# Substitutions in a nanobody against a bacterial SnoaL-like domain-containing protein

Target sequence: MTPTSTSDATRATVQKFLELRLAGDTAGLTALFADEVDWVLAENPGVPWIRPRSTAAECAAQFDELMEHTVPEEARASVDAFLVEGNDAVLTGHLSGTVRATGKSFEGPFALRLTVEDGRITRHHLYENSL

Starting nanobody (VHH) sequence: QVQLVESGGGMVQPGGSLRLSCAASGFTFSDEGMSWVRRAPGKGPEWVSYINDNGLLTLYADSVKGRFTISRDNAKNTLYLQMNSLKPEDTALYYCARHSLLFGPMDYWGQGTQVTVSS

In silico complex, binder last:
Amino acid sequence: MTPTSTSDATRATVQKFLELRLAGDTAGLTALFADEVDWVLAENPGVPWIRPRSTAAECAAQFDELMEHTVPEEARASVDAFLVEGNDAVLTGHLSGTVRATGKSFEGPFALRLTVEDGRITRHHLYENSL
Amino acid sequence: QVQLVESGGGMVQPGGSLRLSCAASGFTFSDEGMSWVRRAPGKGPEWVSYINDNGLLTLYADSVKGRFTISRDNAKNTLYLQMNSLKPEDTALYYCARHSLLFGPMDYWGQGTQVTVSS
């Protein structure tokens, strides 16, 4: 079924993004990102793998690097809102985890803004409380 | 002592329906995201569906969208999968699995319940 509005198409693309995240499908994620992505994730001295990224491959690799540098058994995330308007989506919720290298825990609320153009993600802005 | 016990599998004809259940114990079920994963004969595990701790977010593999519905009852510590319009390619051993994170690994599985779709 073809989406009947811009917001429906945005929601479908964001849901696909989340599904590929759950599957650990880096190739699929690379195909879902635009060639150039407006990427924001607040830098934190304790998490040096969080760095500027802009290409589809770089953005997709962030999620493998997150898995590599955190302790999976101590990681938590939940989503408490999923809002879509036009080309934009915002997910909010809470996340927590433990940095493998330091053993330090982090937790707090987050907001993730995604923008979708032509079935591809052009913006990925993660705002988190640990900032 | 995390336990996940699947039930509700069986044999059905193509086009039929089944409802799977997963009884959870040994952890705070309402704090955890959950998935259904299936393993067809001779194949590796295939993720099917996800539901987050409060049920607000549900996700589906393309192969099951529009036919399967994941749900949970946190008061009963039970996860469900309603499977409609079943196809022979849905034949598999179905597991429920606990997530430690929306995007993290599944850390516990049950023993599975068999679903067989054939005429």

Residues are numbered sequentially along each chain, without an antibody numbering scheme. All structures and outcomes here are computed predictions, and none has been checked by experiment.

The site has three parts. On one target helix, L18 and L22 form a nonpolar patch beside Q15, K16 and E19, covered by the binder's framework and CDR2. A target strand carrying R76, V79 and F82 meets residues from all three CDR loops. Target M67, P72 and A75 lie against CDR3. Each step changes one binder residue in the best design so far.

## Step 1: L59->I

L59->I, in CDR2, comes out behind the starting design in the prediction. Leucine rests against target Q15, L18, E19 and L22, whereas the isoleucine variant cannot be placed reliably. The two side chains are equal in size but branch differently, so shape may matter on this helix. L59 stays.

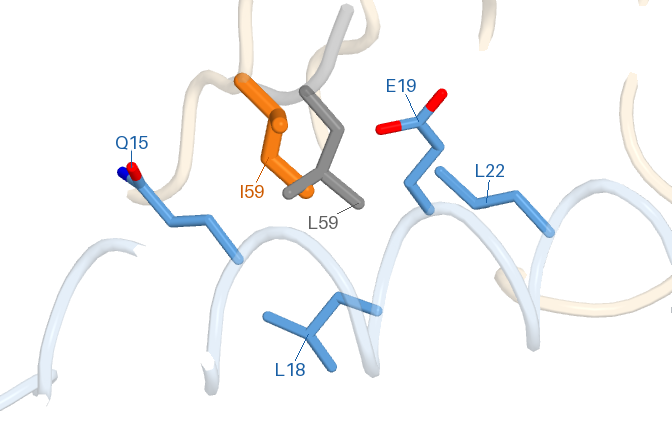
L59->I near target Q15, L18, E19 and L22, with the old side chain gray, the new one orange and target residues blue. Here and below, any dashes link polar atoms that lie close in one sampled model; a bond that most other predictions lack is treated as absent in the text.

## Step 2: N54->D

With N54->D in CDR2, predicted binding is stronger. Asparagine only grazes target V79 and D80, and the negatively charged aspartate holds no steady contact. Elsewhere, binder W47 gains target A23 and binder L101 gains L22 and V79, while binder L56 loses D80 and A81 and binder L57 loses L18. The benefit may be indirect, arising from this redistributed packing. D54 is carried forward.

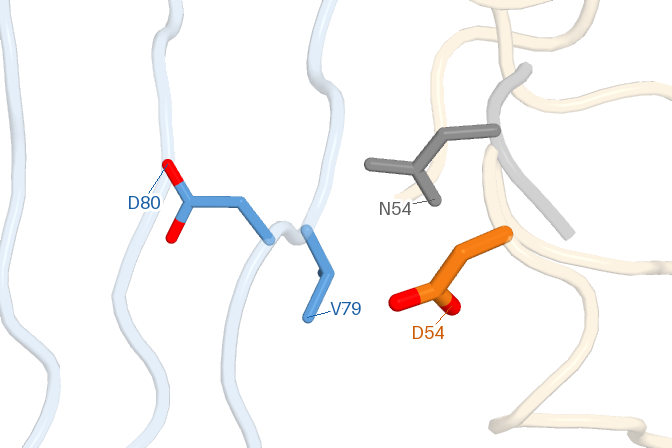
N54->D beside target V79 and D80.

## Step 3: L101->F

Predicted affinity is about the same after L101->F in CDR3. Leucine touches target L22 and V79, and phenylalanine keeps both and adds L18. This nonpolar patch seems to accommodate the ring without rewarding it, and L101 is retained.

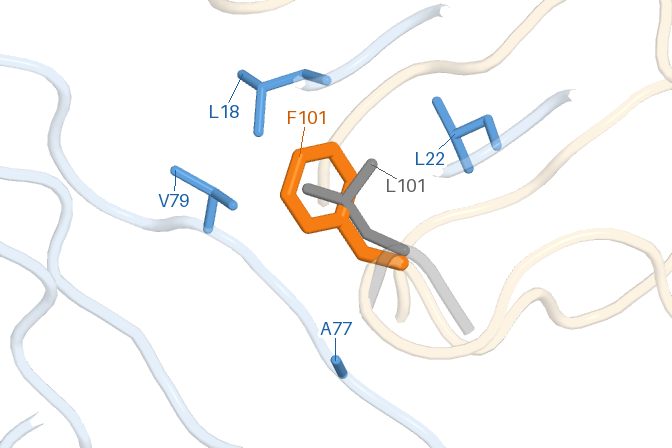
L101->F among target L18, L22, A77 and V79.

## Step 4: L57->W

L57->W, in CDR2, lowers predicted affinity. Tryptophan meets target V79 and F82 just as leucine does, but the hydrogen bond from the binder's Y60 backbone to target E19 disappears. Fitting the bulky ring may disturb the neighbouring segment. The substitution is dropped.

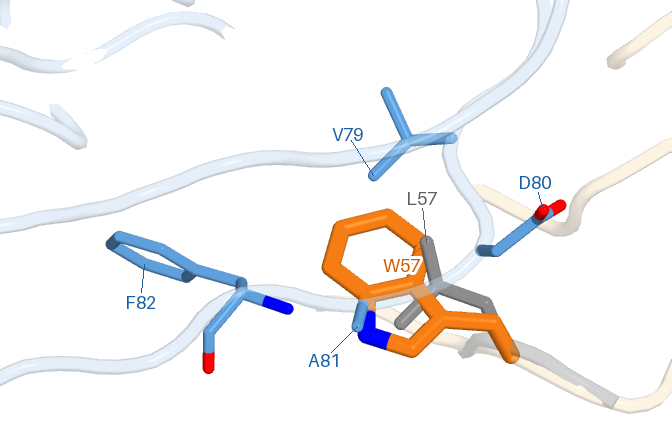
L57->W near target V79, D80, A81 and F82, with the old binder laid onto the new pose.

## Step 5: L57->T

Predicted binding is much weaker with L57->T. Threonine gives up leucine's contacts with target V79 and F82, instead touching D80 and hydrogen bonding to its backbone. The pose shifts: binder Y50 moves from target L22 to V79, and binder W47 and L59 lose A23 and L18 respectively. New polar contacts apparently do not repay the lost nonpolar packing, so L57 stays.

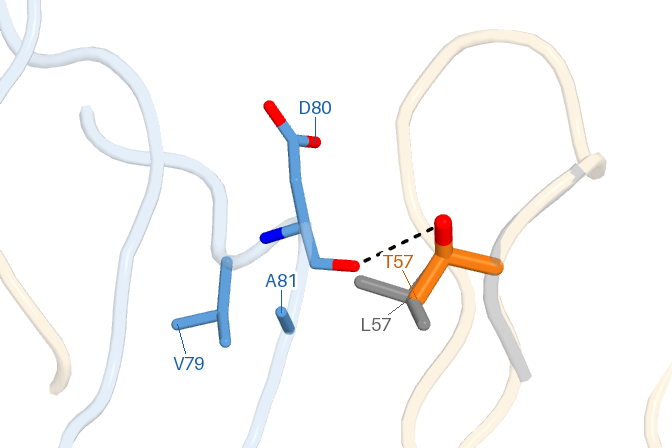
L57->T near target V79, D80 and A81, with the old binder superimposed on the new pose.

## Step 6: L59->F

L59->F comes out far behind in the prediction. Leucine's fit against target Q15, L18, E19 and L22 gives way to an uncertain pose. A rigid aromatic ring may be too large for this spot, although there are no dependable contacts to confirm it. Leucine is kept.

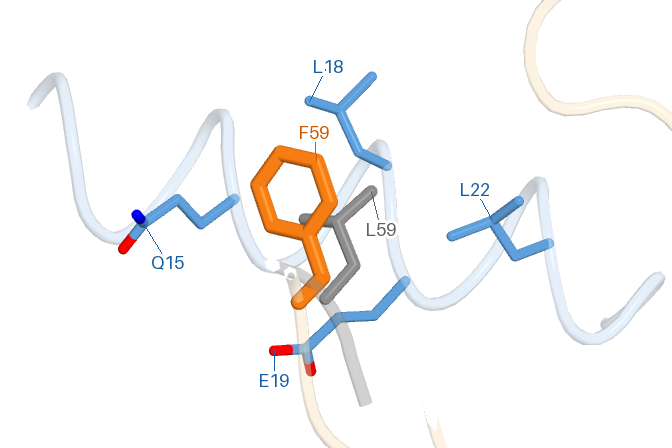
L59->F with target Q15, L18, E19 and L22.

## Step 7: P105->V

P105->V, in CDR3, leaves predicted binding essentially unchanged. In the best design so far, proline only brushes target M67 and P72, and valine sits more fully against both. Binder F103 gains target S96 while binder L57 loses F82, so the changes may offset each other. Valine is not adopted.

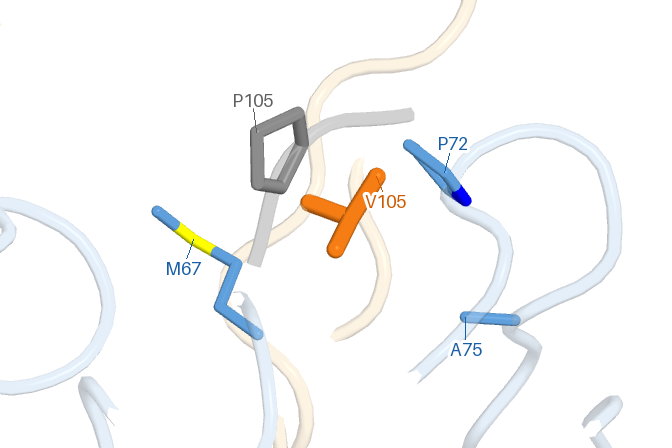
P105->V beside target M67, P72 and A75.

## Step 8: L57->R

Predicted affinity falls sharply with L57->R. Leucine lies against target V79 and F82, but the arginine variant has no trustworthy placement. A long, charged side chain is probably a poor partner for these nonpolar residues, and L57 remains.

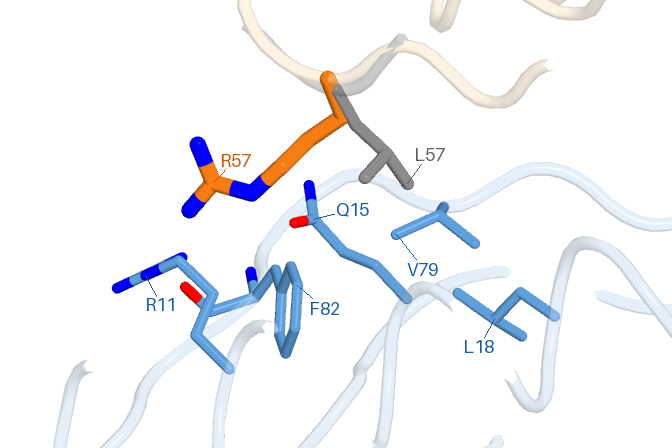
L57->R near target R11, Q15, L18, V79 and F82, with the variant laid onto the earlier design's pose.

## Step 9: F103->Q

F103->Q, in CDR3, comes out about level in the prediction. In the best design so far, the ring lies among target L66, A75, A77 and F106. Glutamine keeps the alanines and hydrogen bonds to the backbone of target S96. Binder P105 gains target P72, while binder L57 and L102 lose V79 and A77 respectively. The hydrogen bond may compensate for reduced packing. F103 stays.

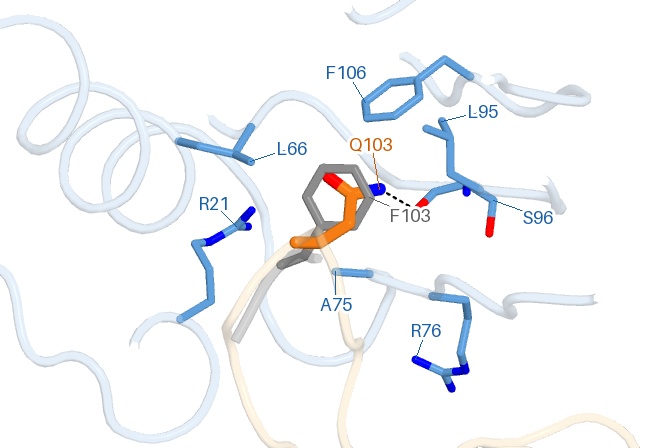
F103->Q among target R21, L66, A75, R76, L95, S96 and F106.

## Step 10: P105->L

P105->L comes out ahead in the prediction. Where proline skims target M67 and P72, leucine contacts M67, T70, P72 and A75. Binder F103 also gains target T70 and S96, and binder E32 settles against R76. The substitution both adds nonpolar surface and frees the backbone from proline's ring, and this comparison cannot separate those effects. L105 joins D54 in the best design so far.

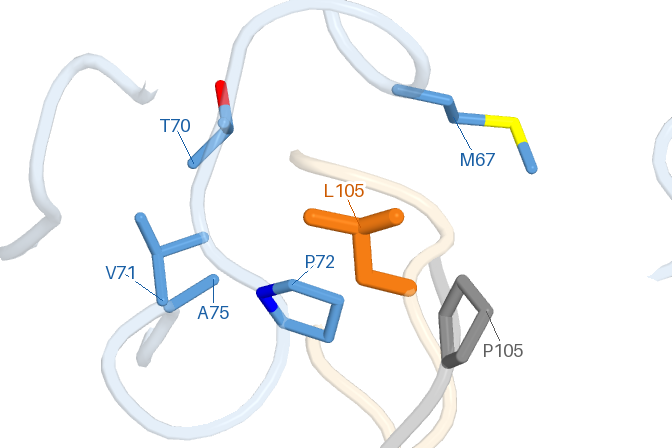
P105->L with target M67, T70, V71, P72 and A75.

## Step 11: E32->P

With E32->P in CDR1, predicted binding is far weaker. Glutamate lies along target R76 and forms a salt bridge with it, while the proline variant yields no reliable pose. Proline removes the charge and restricts the backbone, and either could be responsible. E32 is kept.

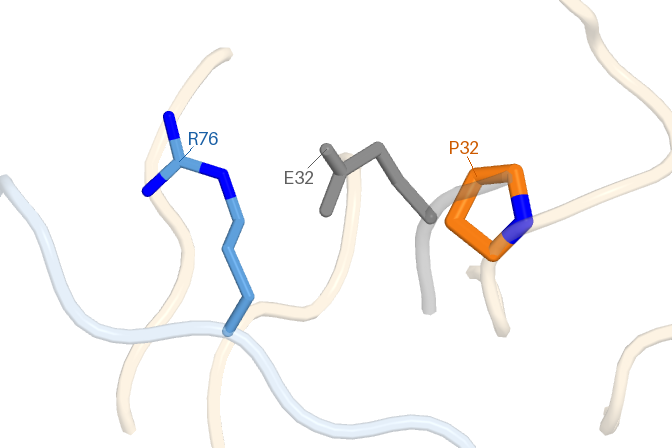
E32->P beside target R76.

## Step 12: L59->A

Predicted affinity is lower with L59->A. Of leucine's target partners Q15, L18, E19 and L22, alanine reaches only E19. The binder's backbone gains a hydrogen bond from T58 to target Q15 but loses the one from Y60 to E19. A methyl group is probably too short to cover the helix's leucines, and the substitution is set aside.

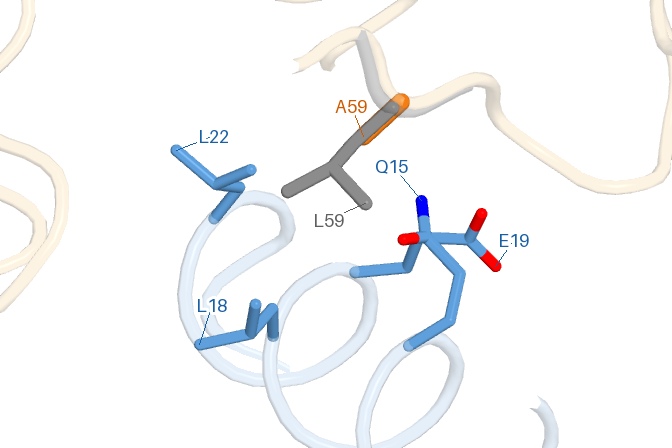
L59->A facing target Q15, L18, E19 and L22.

## Step 13: L59->S

L59->S falls far behind in the prediction. The variant cannot be positioned with confidence, so nothing can be compared with leucine's contacts on the target helix. Small, polar serine presumably offers little to target L18 and L22. L59 stays.

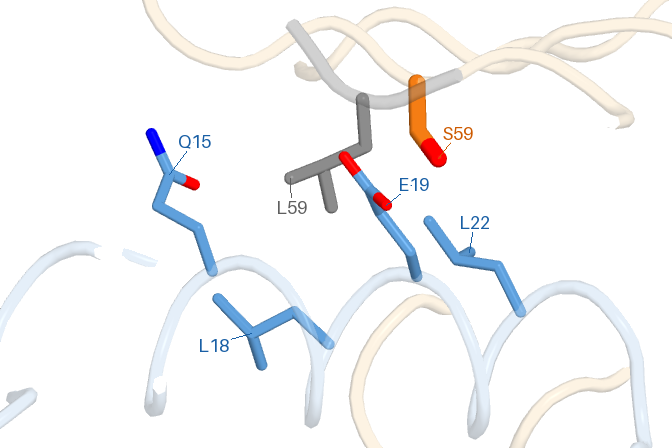
L59->S alongside target Q15, L18, E19 and L22.

## Step 14: L105->S

Predicted binding hardly changes with L105->S. Serine keeps target P72 but loses M67, T70 and A75, which suggests that leucine's wider contacts contribute little by themselves. The best design so far keeps L105.

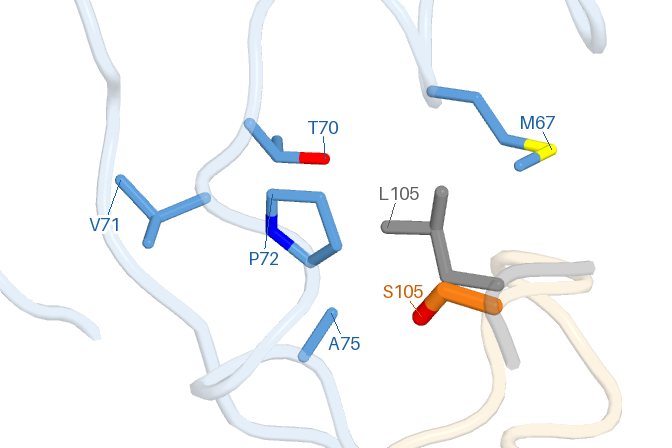
L105->S near target M67, T70, V71, P72 and A75.

## Step 15: L105->G

L105->G comes out roughly even in the prediction. Glycine has only glancing contact with target M67, P72 and A75. Binder E32 and L102 lose packing against target R76 and A77 respectively, and binder N52 loses its hydrogen bond to the V79 backbone. The contacts do not explain why these losses cost so little. L105 remains.

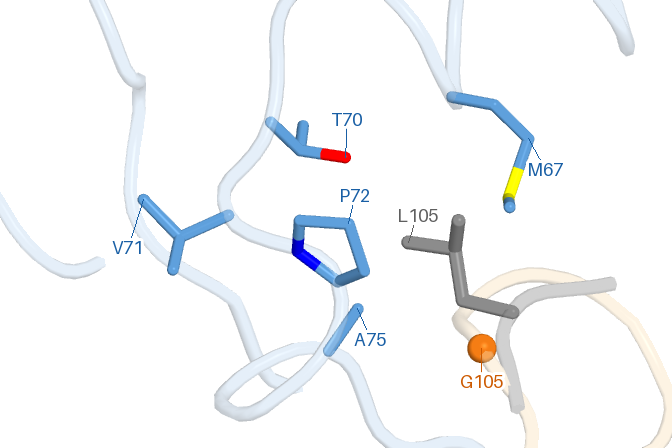
L105->G beside target M67, T70, V71, P72 and A75.

## Step 16: G104->P

G104->P, in CDR3, weakens predicted binding. Glycine lightly touches target R21 and M67, and proline rests against M67. Binder L101 gains a backbone hydrogen bond with target A77 and binder L102 gains packing against R21, but binder F103 loses T70 and S96 and binder E32 loses packing against R76. Proline may force a less suitable loop shape, so G104 is retained.

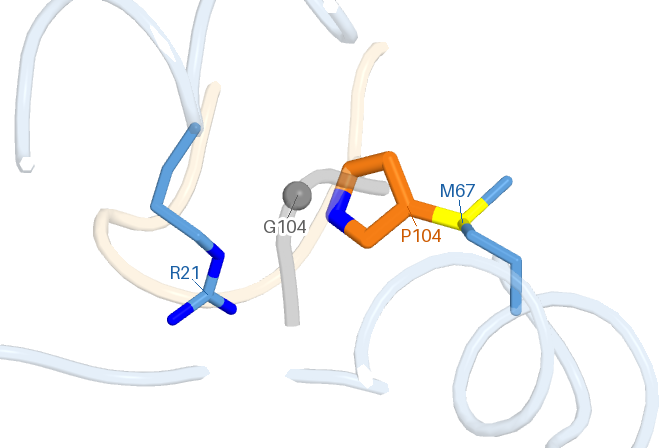
G104->P with target R21 and M67.

## Step 17: L105->A

Predicted affinity is little changed by L105->A. Alanine holds target M67 and P72 but not T70 or A75, and binder F103 also loses T70. As with serine and glycine, bulk appears dispensable. Removing proline might explain leucine's earlier gain, yet valine removes it too without benefit, so the cause is unresolved. L105 stays.

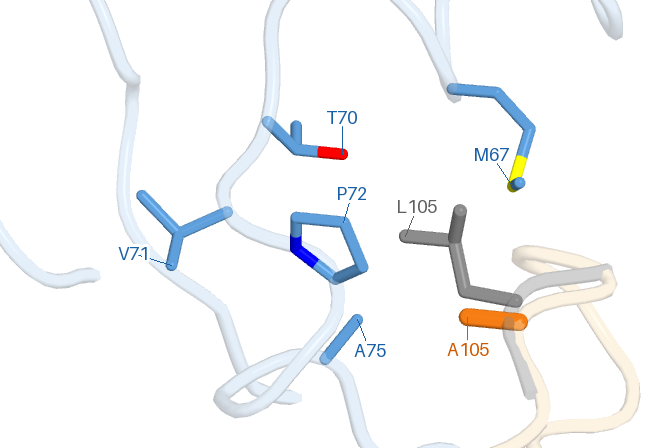
L105->A facing target M67, T70, V71, P72 and A75.

## Step 18: D107->S

With D107->S in CDR3, predicted affinity is higher. Aspartate lies against target E73, and serine touches both P72 and E73. Binder R98 gains a hydrogen bond to the E73 backbone, binder Y108 reaches E73 and binder F103 reaches L95, although binder N52 loses its hydrogen bond to V79. Removing a negative charge beside the target's glutamate plausibly lets the loop approach more closely. S107 is carried forward.

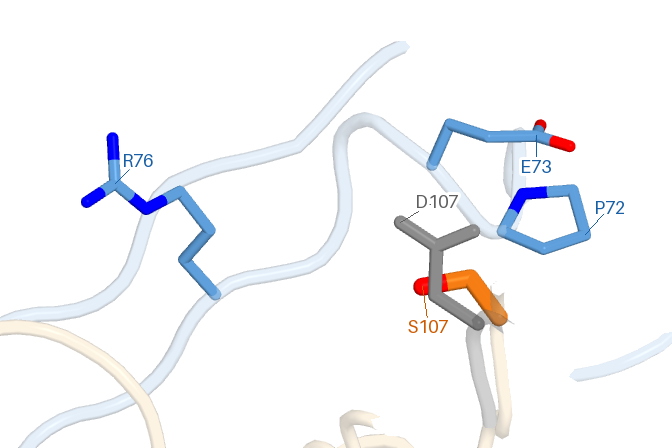
D107->S near target P72, E73 and R76.

## The resulting design

The best design overall combines N54->D, P105->L and D107->S. It comes out far ahead of the start in the prediction, and its interface is modelled with confidence.

Final sequence: QVQLVESGGGMVQPGGSLRLSCAASGFTFSDEGMSWVRRAPGKGPEWVSYINDDGLLTLYADSVKGRFTISRDNAKNTLYLQMNSLKPEDTALYYCARHSLLFGLMSYWGQGTQVTVSS

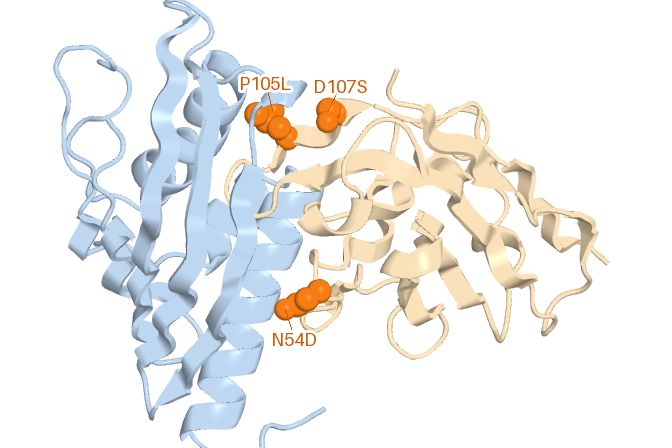
The whole final complex, with the target pale blue, the binder pale orange and side chains that differ from the start as orange spheres.

## What this target wants from a binder

The predictions favor leucine at binder positions 59, against the target helix, and 57, against target F82. Every replacement tried at either comes out behind, which argues against extra bulk, smaller or polar side chains, and even altered branching at 59. They also favor glutamate at 32, opposite target R76, and glycine at 104, although only proline is compared with each.

Around the target helix, binder W47 and Y50 cover L22, while binder D62 and K65 form salt bridges with K16 and E19 respectively. These binder positions are never varied, so their importance is inferred from contacts alone.

CDR3 covers a broad, largely nonpolar surface with some latitude. Leucine or phenylalanine serves at 101, phenylalanine or glutamine at 103, and leucine, alanine, serine or glycine at 105. Aspartate is preferred to asparagine at 54 in CDR2, apparently indirectly. Finally, the predictions favor avoiding proline at 32, 104 and 105, and placing neutral serine rather than acidic aspartate at 107, beside target E73.